# Side-chain replacements in a nanobody designed against a replication factor C domain

The target is a replication factor C C-terminal domain-containing protein from Peronosporaceae.

Target sequence: MTDGGFQAILRLGQGDMRRILNILQATSMAHDVVDEANVYLCTGNPLPKDVEAITHWLFNESFPVAVRKCAEMQKLKGYATSDILQDVYRYTTELELPPRCRMYLYDELAKLEHRLANGTTEELQLASLVAVFAIAREQMADAVAVSSAA

Starting nanobody, numbered sequentially along the chain: QVQLVESGGGSVQAGGSLRLSCAASGKTSSIKTMGWFRQAPGKEREGVAALIVRSGSAYYADSVKGRFTVSLDNAKNTVYLQMNSLKPEDTALYYCAAARGLLYRLNLPETWNYWGQGTQVTVSA

Predicted structure:
């Protein structure tokens, strides 16, 4: 088992030893080596580097470009919008955001998660995710301009 | 806290190359993203490149894409900016920056948490 594989299992296991051992067992039975790629392949979770790319696009690309790149990634890799949403949401909770921006993101992402649980169109909800972040990054710019904090 | 120290600036003729270095020290485990910004006289600071520490993935401003390469040496906590095919419009004070998260904006310096003092790059025609 590689160090990357070990870290991936710990991340996906979320502190649940039963889940950690189940992931380890399933991965080792399906592949010769337990590395990061094989752990994510076995569990169907988006690769961290792919989530990082999506997050960059959400904050740094224009709306049409971000929608296109996220959709191409989703189609190529087969990621569900709900999995993308969950991983991106995790990143937003790990950061100190301006309070207004955090409240906006939390509320809109929760609404998106609800719509996905009720079986709405994946493509539409992916575009909605990009739109939520397009608005949030404008609010982020406004909050920074009011505050001189770096 | 995190301290960033740039080096490698200097003067070069158009078409030449320079390699900038940025050494990070302090609580560097909190850093998720490293980046480079530049500021020409009379202009606003603009983002040049960003690198995600965990994956090594790099992103570039359109004006430098294909000419500049950012890389990281994790063992030395040092990020590099390799600048090739330099143009006079690349003349600027180059800053290293670091962010605690992935929610940075390359074109919004205020989303970056730590900054170096800058190193001058001058490209003569």
């Amino acid at each position: 088992m590689t160090d990357g594989g070990f870290q991936a299992i710990l991340r996906l296991g979320q502190g649940d030893m039963r889940r950690i051992l189940n992931i380890l067992q399933a991965t080792s039975m399906a592949h010769d080596v337990v590395d990061e790629a094989n752990v994510y392949l076995c569990t169907g979770n988006p690769l961290p580097k792919d989530v990082e790319a999506i997050t960059h696009w959400l904050f740094n690309e224009s709306f049409p470009v971000a929608v296109r790149k996220c959709a191409e990634m989703q189609k190529l890799k087969g990621y569900a919008t709900s999995d993308i949403l969950q991983d991106v949401y995790r990143y937003t909770t790990e950061l100190e955001l301006p309070p207004r921006c955090r409240m906006y993101l939390y509320d809109e992402l929760a609404k998106l998660e609800h719509r996905l649980a009720n079986g709405t169109t994946e493509e539409l909800q992916l575009a909605s995710l990009v739109a939520v972040f397009a608005i949030a990054r404008e609010q982020m710019a406004d909050a920074v301009a009011v505050s001189s904090a770096a | 806290q995190v301290q960033l120290v740039e080096s490698g600036g200097g003067s070069v003729q158009a078409g030449g190359s320079l390699r900038l270095s940025c050494a990070a020290s302090g609580k560097t485990s909190s850093i998720k993203t490293m980046g480079w910004f530049r500021q020409a006289p009379g202009k606003e600071r603009e983002g040049v490149a960003a690198l995600i520490v965990r994956s090594g993935s790099a992103y570039y401003a359109d004006s430098v894409k294909g000419r500049f390469t950012v890389s990281l040496d994790n063992a030395k906590n040092t990020v590099y900016l390799q600048m090739n095919s330099l143009k006079p419009e690349d003349t600027a004070l180059y800053y290293c920056a670091a962010a605690r998260g992935l929610l940075y904006r390359l074109n919004l310096p205020e989303t970056w948490n730590y900054w170096g003092q800058g190193t001058q790059v001058t490209v003569s025609a």

All structures here are predicted, and every binding outcome is computed from them rather than measured.

## The CDR2 and CDR3 loops

The first design, with I52R in the binder's CDR2 and G101I in its CDR3, is predicted to be a poorer binder than the starting sequence. Neither sequence adopts a reliable pose on the target, so the comparison is uncertain and no contact explains it. The starting sequence remains the parent, the best design so far and the one on which the next is built.

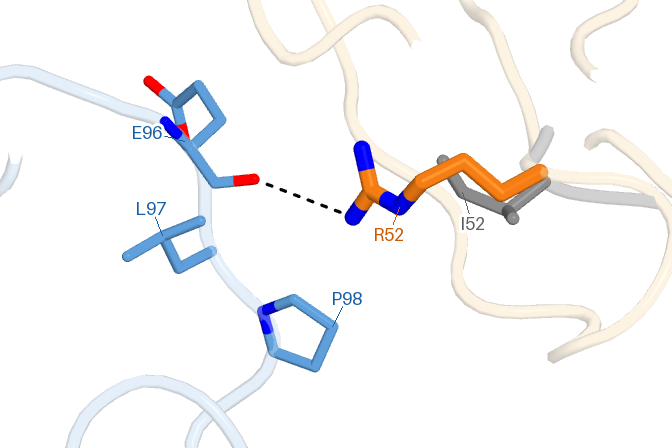
I52R near target E96, L97 and P98, with the old binder superposed on the new pose, the old side chain gray, the new one orange and target residues blue. These views use one predicted model apiece and draw its polar contacts as dashes; the text follows the consensus of the predictions, so the two can differ.

Within the binder's CDR3, Y104Q and R105D together decrease the predicted affinity. They remove an aromatic ring and reverse a charge, but with both poses uncertain, neither change can be tied to the interface. The parent is retained.

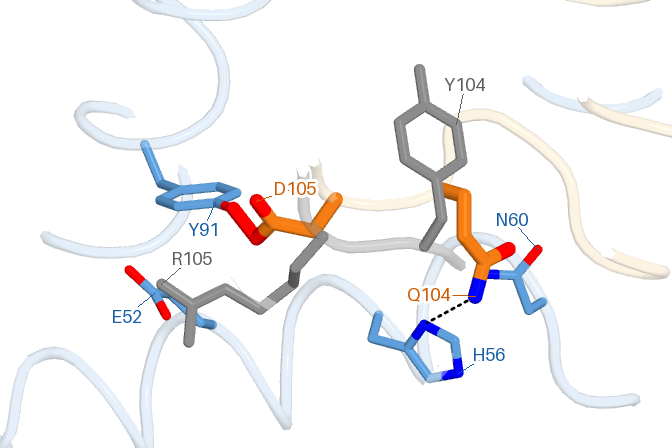
Y104Q and R105D with target E52, H56, N60 and Y91, the old binder superposed on the new pose.

R100L, L102V and Y104R in CDR3, when compared with the parent, produce looser modelled binding. A positive charge moves along the loop and an aliphatic side chain shortens, yet the binder still finds no definite position. The cause is unresolved, and all three are discarded.

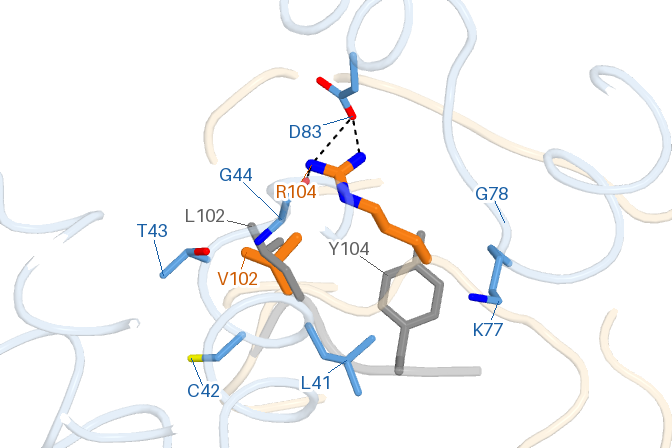
Y104R and L102V with target residues including L41, C42, K77 and D83, the old binder superposed on the new pose.

The predicted affinity of the design carrying R105Q and L106W in CDR3 is higher than the parent's, and a credible pose now emerges. Binder Q105 hydrogen-bonds to the backbone of target F59, while W106 only grazes target H56. A neutral amide suits an exposed backbone group and needs no countercharge, although the two replacements cannot be credited separately. This design becomes the parent.

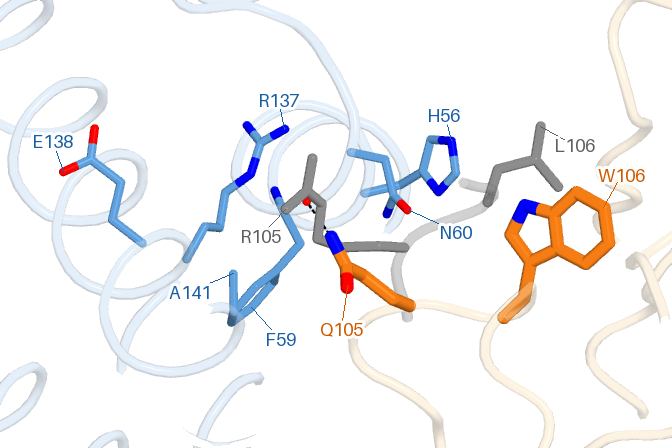
R105Q and L106W with target H56, F59, N60 and R137.

## CDR3 position 102 and the CDR2 contacts

Swapped into the parent, R54N in CDR2 and L102I in CDR3 greatly impair predicted binding. In the parent, binder R54 forms a salt bridge with target E94, and binder L102 rests against target Y91 while making a backbone-to-backbone hydrogen bond with target E96. Asparagine cannot supply the charge, and isoleucine branches closer to the main chain than leucine. Either could explain why the pose becomes unreliable, and neither is kept.

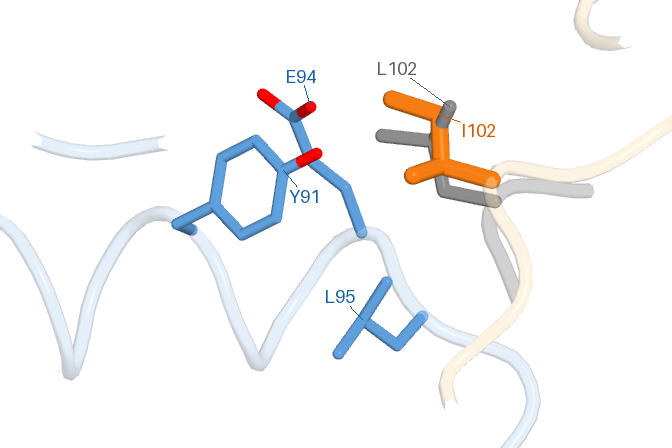
L102I with target Y91, E94 and L95.

Y59K in CDR2 and L102E in CDR3 render the binder far less potent at binding the target in the model, with no dependable pose. The ring of binder Y59, which lies against target H56, gives way to a flexible cation. Glutamate at binder position 102 puts a carboxylate where leucine meets target Y91, near the acidic target residues E94 and E96. Both are plausible liabilities, and the parent stands.

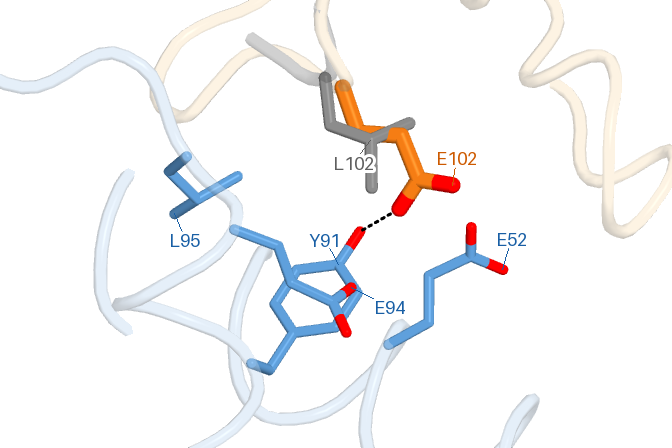
L102E with target E52, Y91, E94 and L95.

Variant L102A behaves as a severely compromised binder in the prediction and is discarded. This single replacement is enough to leave the pose undefined. Alanine could still make the backbone hydrogen bond to target E96, but it lacks leucine's reach toward target Y91. Since the designs with isoleucine and glutamate here also fare badly, the site appears to need both the shape and the nonpolar surface of leucine.

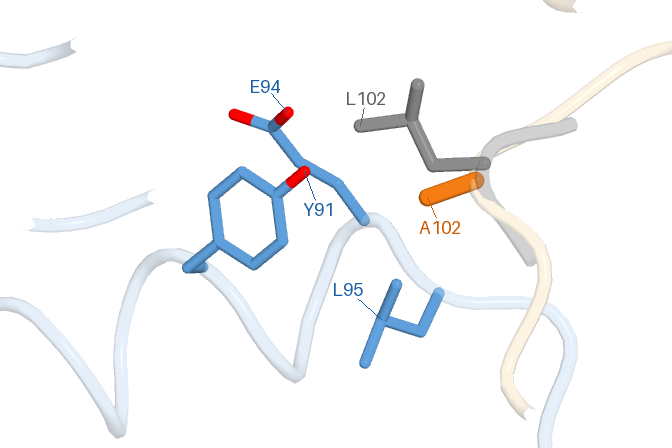
L102A with target Y91, E94 and L95, the variant superposed on the parent's pose.

Within the binder, R54Y in CDR2 and Q105L in CDR3 sharply decrease the expected affinity. Tyrosine cannot reproduce the salt bridge to target E94, and leucine has no polar group to offer the backbone of target F59. The binder loses its defined position, perhaps through either loss or both, and the parent is unchanged.

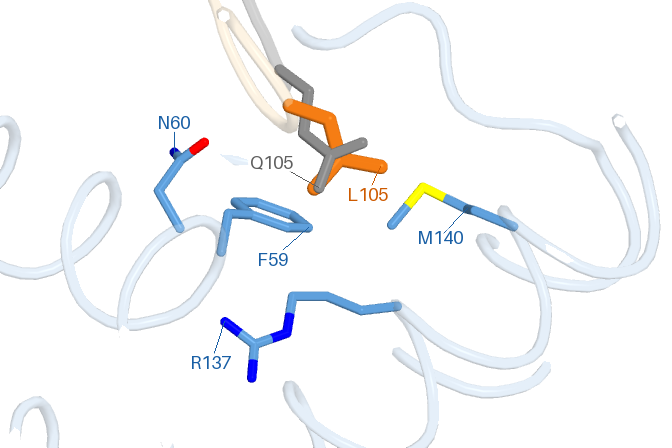
Q105L with target F59, N60, R137 and M140.

I52T in CDR2 and G101I in CDR3, relative to the parent, produce much looser predicted binding and no trustworthy pose. Binder I52 lies against target E52, and threonine offers less nonpolar surface for that contact. Binder G101 only brushes target E96, but a β-branched residue there could restrict the loop next to binder L102. The effects cannot be separated, and both replacements are dropped.

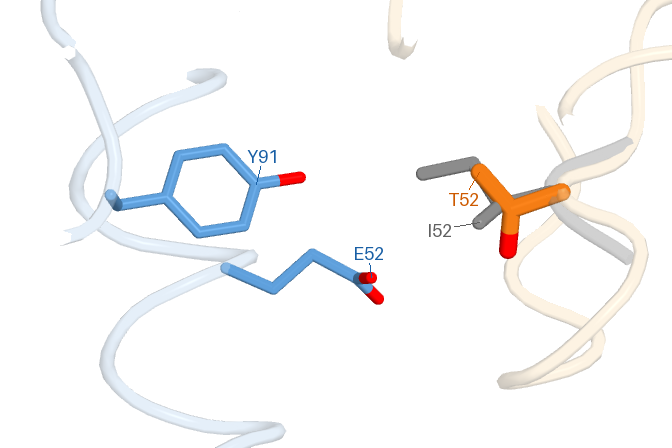
I52T with target E52 and Y91, the variant superposed on the parent's pose.

## CDR3 position 104 and the surrounding interface

The Y104G design appears, by computation, to have a higher affinity than the parent. Binder Y104 in CDR3 packs against target F59, L97, P98 and M140 and makes a backbone hydrogen bond to target N60. Glycine keeps only that hydrogen bond, and the bond from binder Q105 to target F59 also disappears. The contacts therefore do not explain the gain. One possibility is that the loop settles more easily without a bulky ring to accommodate. Y104G is carried forward.

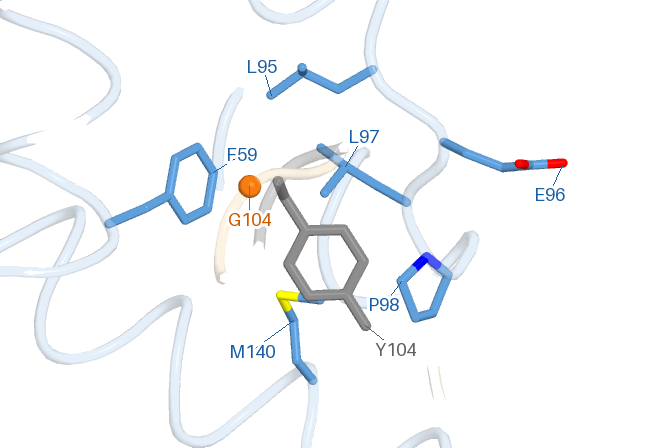
Y104G with target F59, L97, P98 and M140.

Introduced into this new parent, S57W in CDR2 and W106H in CDR3 strongly impair modelled binding, leaving the pose uncertain. The small hydroxyl side chain of binder S57 hydrogen-bonds to target E52, an arrangement that a bulky indole is unlikely to preserve. Binder W106 now lies against target N60 and hydrogen-bonds to it through the backbone, and histidine would cover less of that surface. Neither replacement is retained.

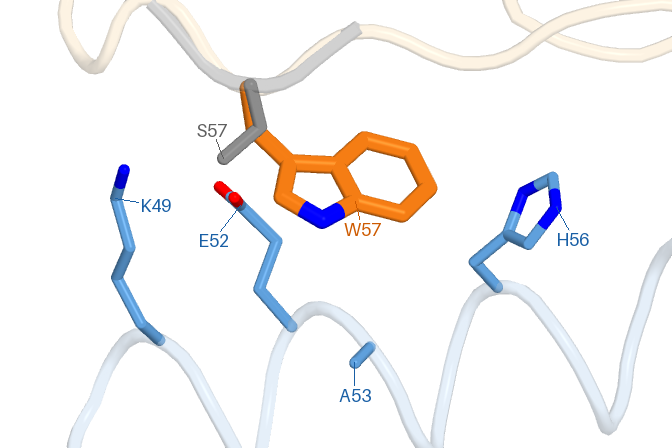
S57W with target K49, E52, A53 and H56, the variant superposed on the parent's pose.

R54K in CDR2, with G104Y and W106L in CDR3, is predicted to make the binder far less potent at binding the target, and no reliable pose remains. Lysine keeps the charge that pairs with target E94 but lacks arginine's broad hydrogen-bonding group. Tyrosine restores a ring whose removal was favorable, and leucine reduces the side chain lying on target N60. All three may contribute, and the parent is kept.

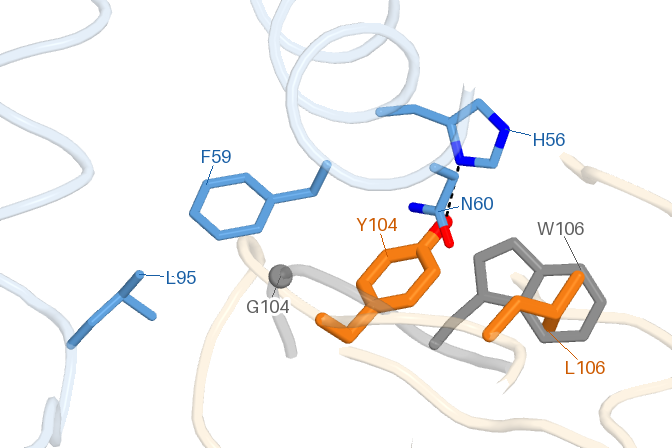
G104Y and W106L with target H56, F59, N60 and L95.

The design combining T33E in CDR1 with G101R and T111L in CDR3 behaves as an improved binder in the prediction. Where glycine scarcely reaches target E96, binder R101 packs against it and hydrogen-bonds to the backbone of target T93 and L95. Arginine's long, donor-rich side chain suits these exposed backbone groups, although it also comes near the like charge of target R102.

Binder L111 makes glancing contact with target E96 and M140, where threonine had no steady contact, and binder L108 gains packing on target M140. Binder position 33 has no persistent partner before or after. R101 offers the most visible explanation, but it is not tested alone, and all three replacements pass into the new parent.

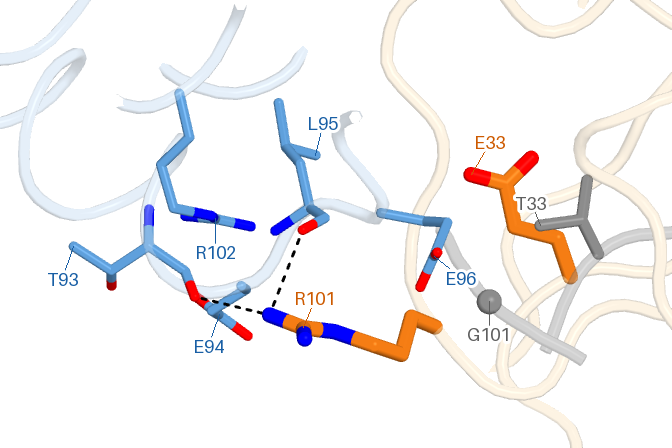
G101R and T33E, shown with target T93, E94, L95, E96 and R102.

## CDR2 position 59 and target H56

Within the binder, Y59H in CDR2 and L103N in CDR3 greatly decrease the computed affinity. Binder H59 still packs against target H56, as tyrosine does, and adds a hydrogen bond to it. Binder N103, like the leucine it replaces, only skims target L95 and E96, but the neighboring L102 loses its packing on target E94. The smaller ring or a disturbed CDR3 may outweigh the new bond, and the parent is retained.

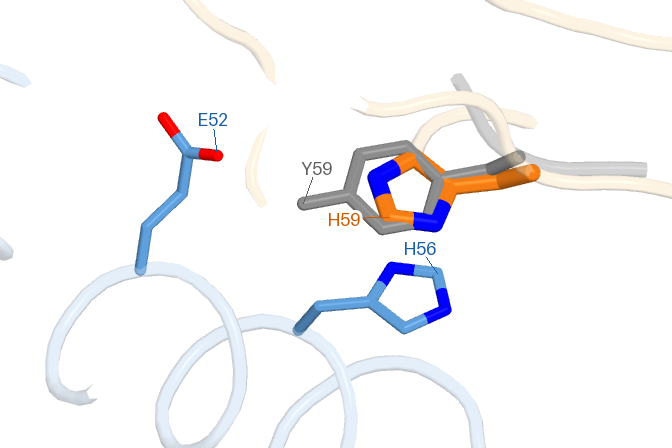
Y59H with target E52 and H56.

Y59H paired with G104W in CDR3, compared with the parent, gives much looser predicted binding. Histidine again preserves the packing on target H56. Binder W104 keeps the backbone hydrogen bond to target N60 and adds packing against target F59, L97, M140 and V144, while binder Q105 and L108 both lose contact with target M140. As with tyrosine, a large ring at position 104 may hinder the rest of the loop, though Y59H could share the responsibility. Both are discarded.

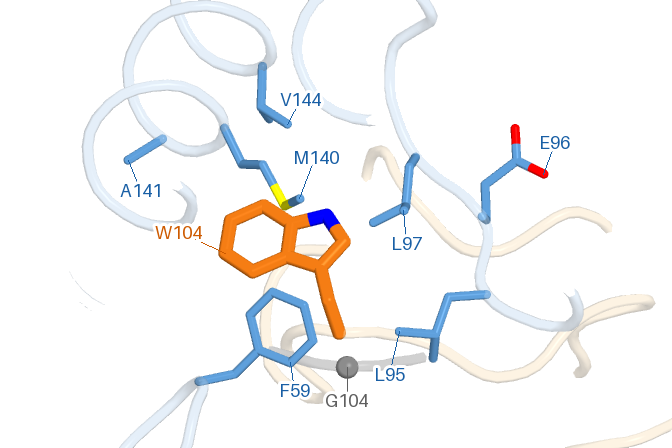
G104W with target F59, L97, M140 and V144.

The modelled affinity of the Y59S design is lower than the parent's. Serine exchanges the ring's packing on target H56 for a hydrogen bond. Elsewhere, binder R54 and K65 gain salt bridges with target E52 and E61, respectively, and binder Q105 gains packing on target R137. These additions evidently do not compensate, which suggests that broad aromatic contact with target H56 matters more than a polar bond to it. Tyrosine stays.

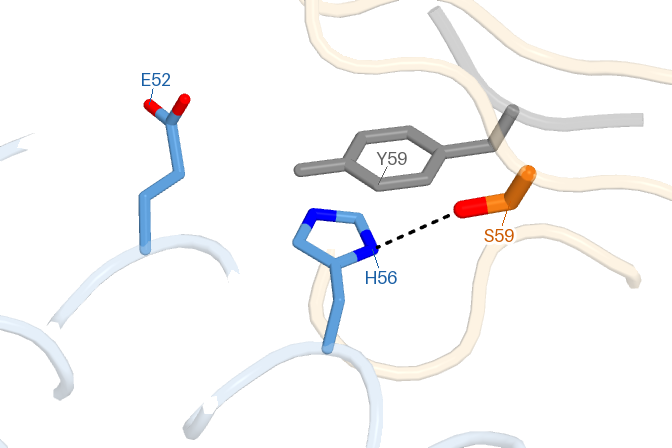
Y59S with target E52 and H56.

## The assembled interface

The best design overall carries T33E, G101R, Y104G, R105Q, L106W and T111L. It is predicted to bind far better than the starting nanobody, although its interface is modelled with only moderate confidence.

Final sequence: QVQLVESGGGSVQAGGSLRLSCAASGKTSSIKEMGWFRQAPGKEREGVAALIVRSGSAYYADSVKGRFTVSLDNAKNTVYLQMNSLKPEDTALYYCAAARRLLGQWNLPELWNYWGQGTQVTVSA

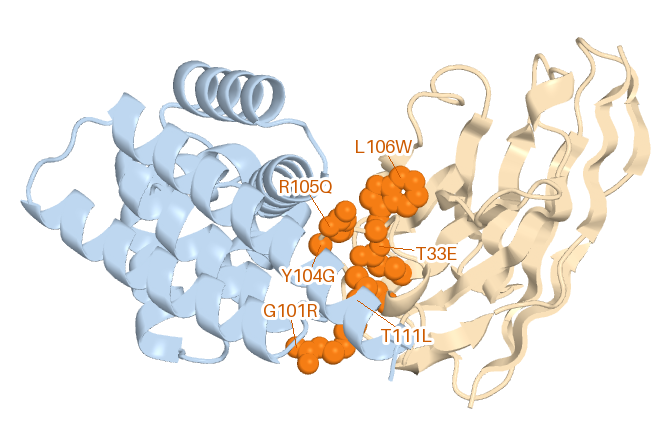
The whole final complex, with the target pale blue, the binder pale orange and the side chains that differ from the start as orange spheres.

The predictions favor a binder that engages three parts of this target. Along the helix bearing target E52 and H56, CDR2 supplies a nonpolar I52 and the small hydroxyl side chains of S55 and S57 for the glutamate, and an aromatic Y59 for the histidine. From target Y91 to E96, the favored arrangement has binder R54 paired with target E94, binder R101 bonded to the backbone of target T93 and L95, and binder L102 packed on target Y91 and E94 with its backbone bonded to target E96. On the remaining surface, binder G104 bonds through its backbone to target N60, binder Q105 and L108 lie against target M140, and binder E110 rests on target V144.

The preferences tested by single replacements are the best supported: leucine over alanine at binder position 102, glycine over tyrosine at 104, and tyrosine over serine at 59. Evidence from combined replacements argues more tentatively for keeping binder R54, S57 and W106, and against isoleucine at 101. The predictions thus favor preserving the packing on target Y91 and H56 and avoiding large rings at binder position 104, even where an alternative appears to make more contacts.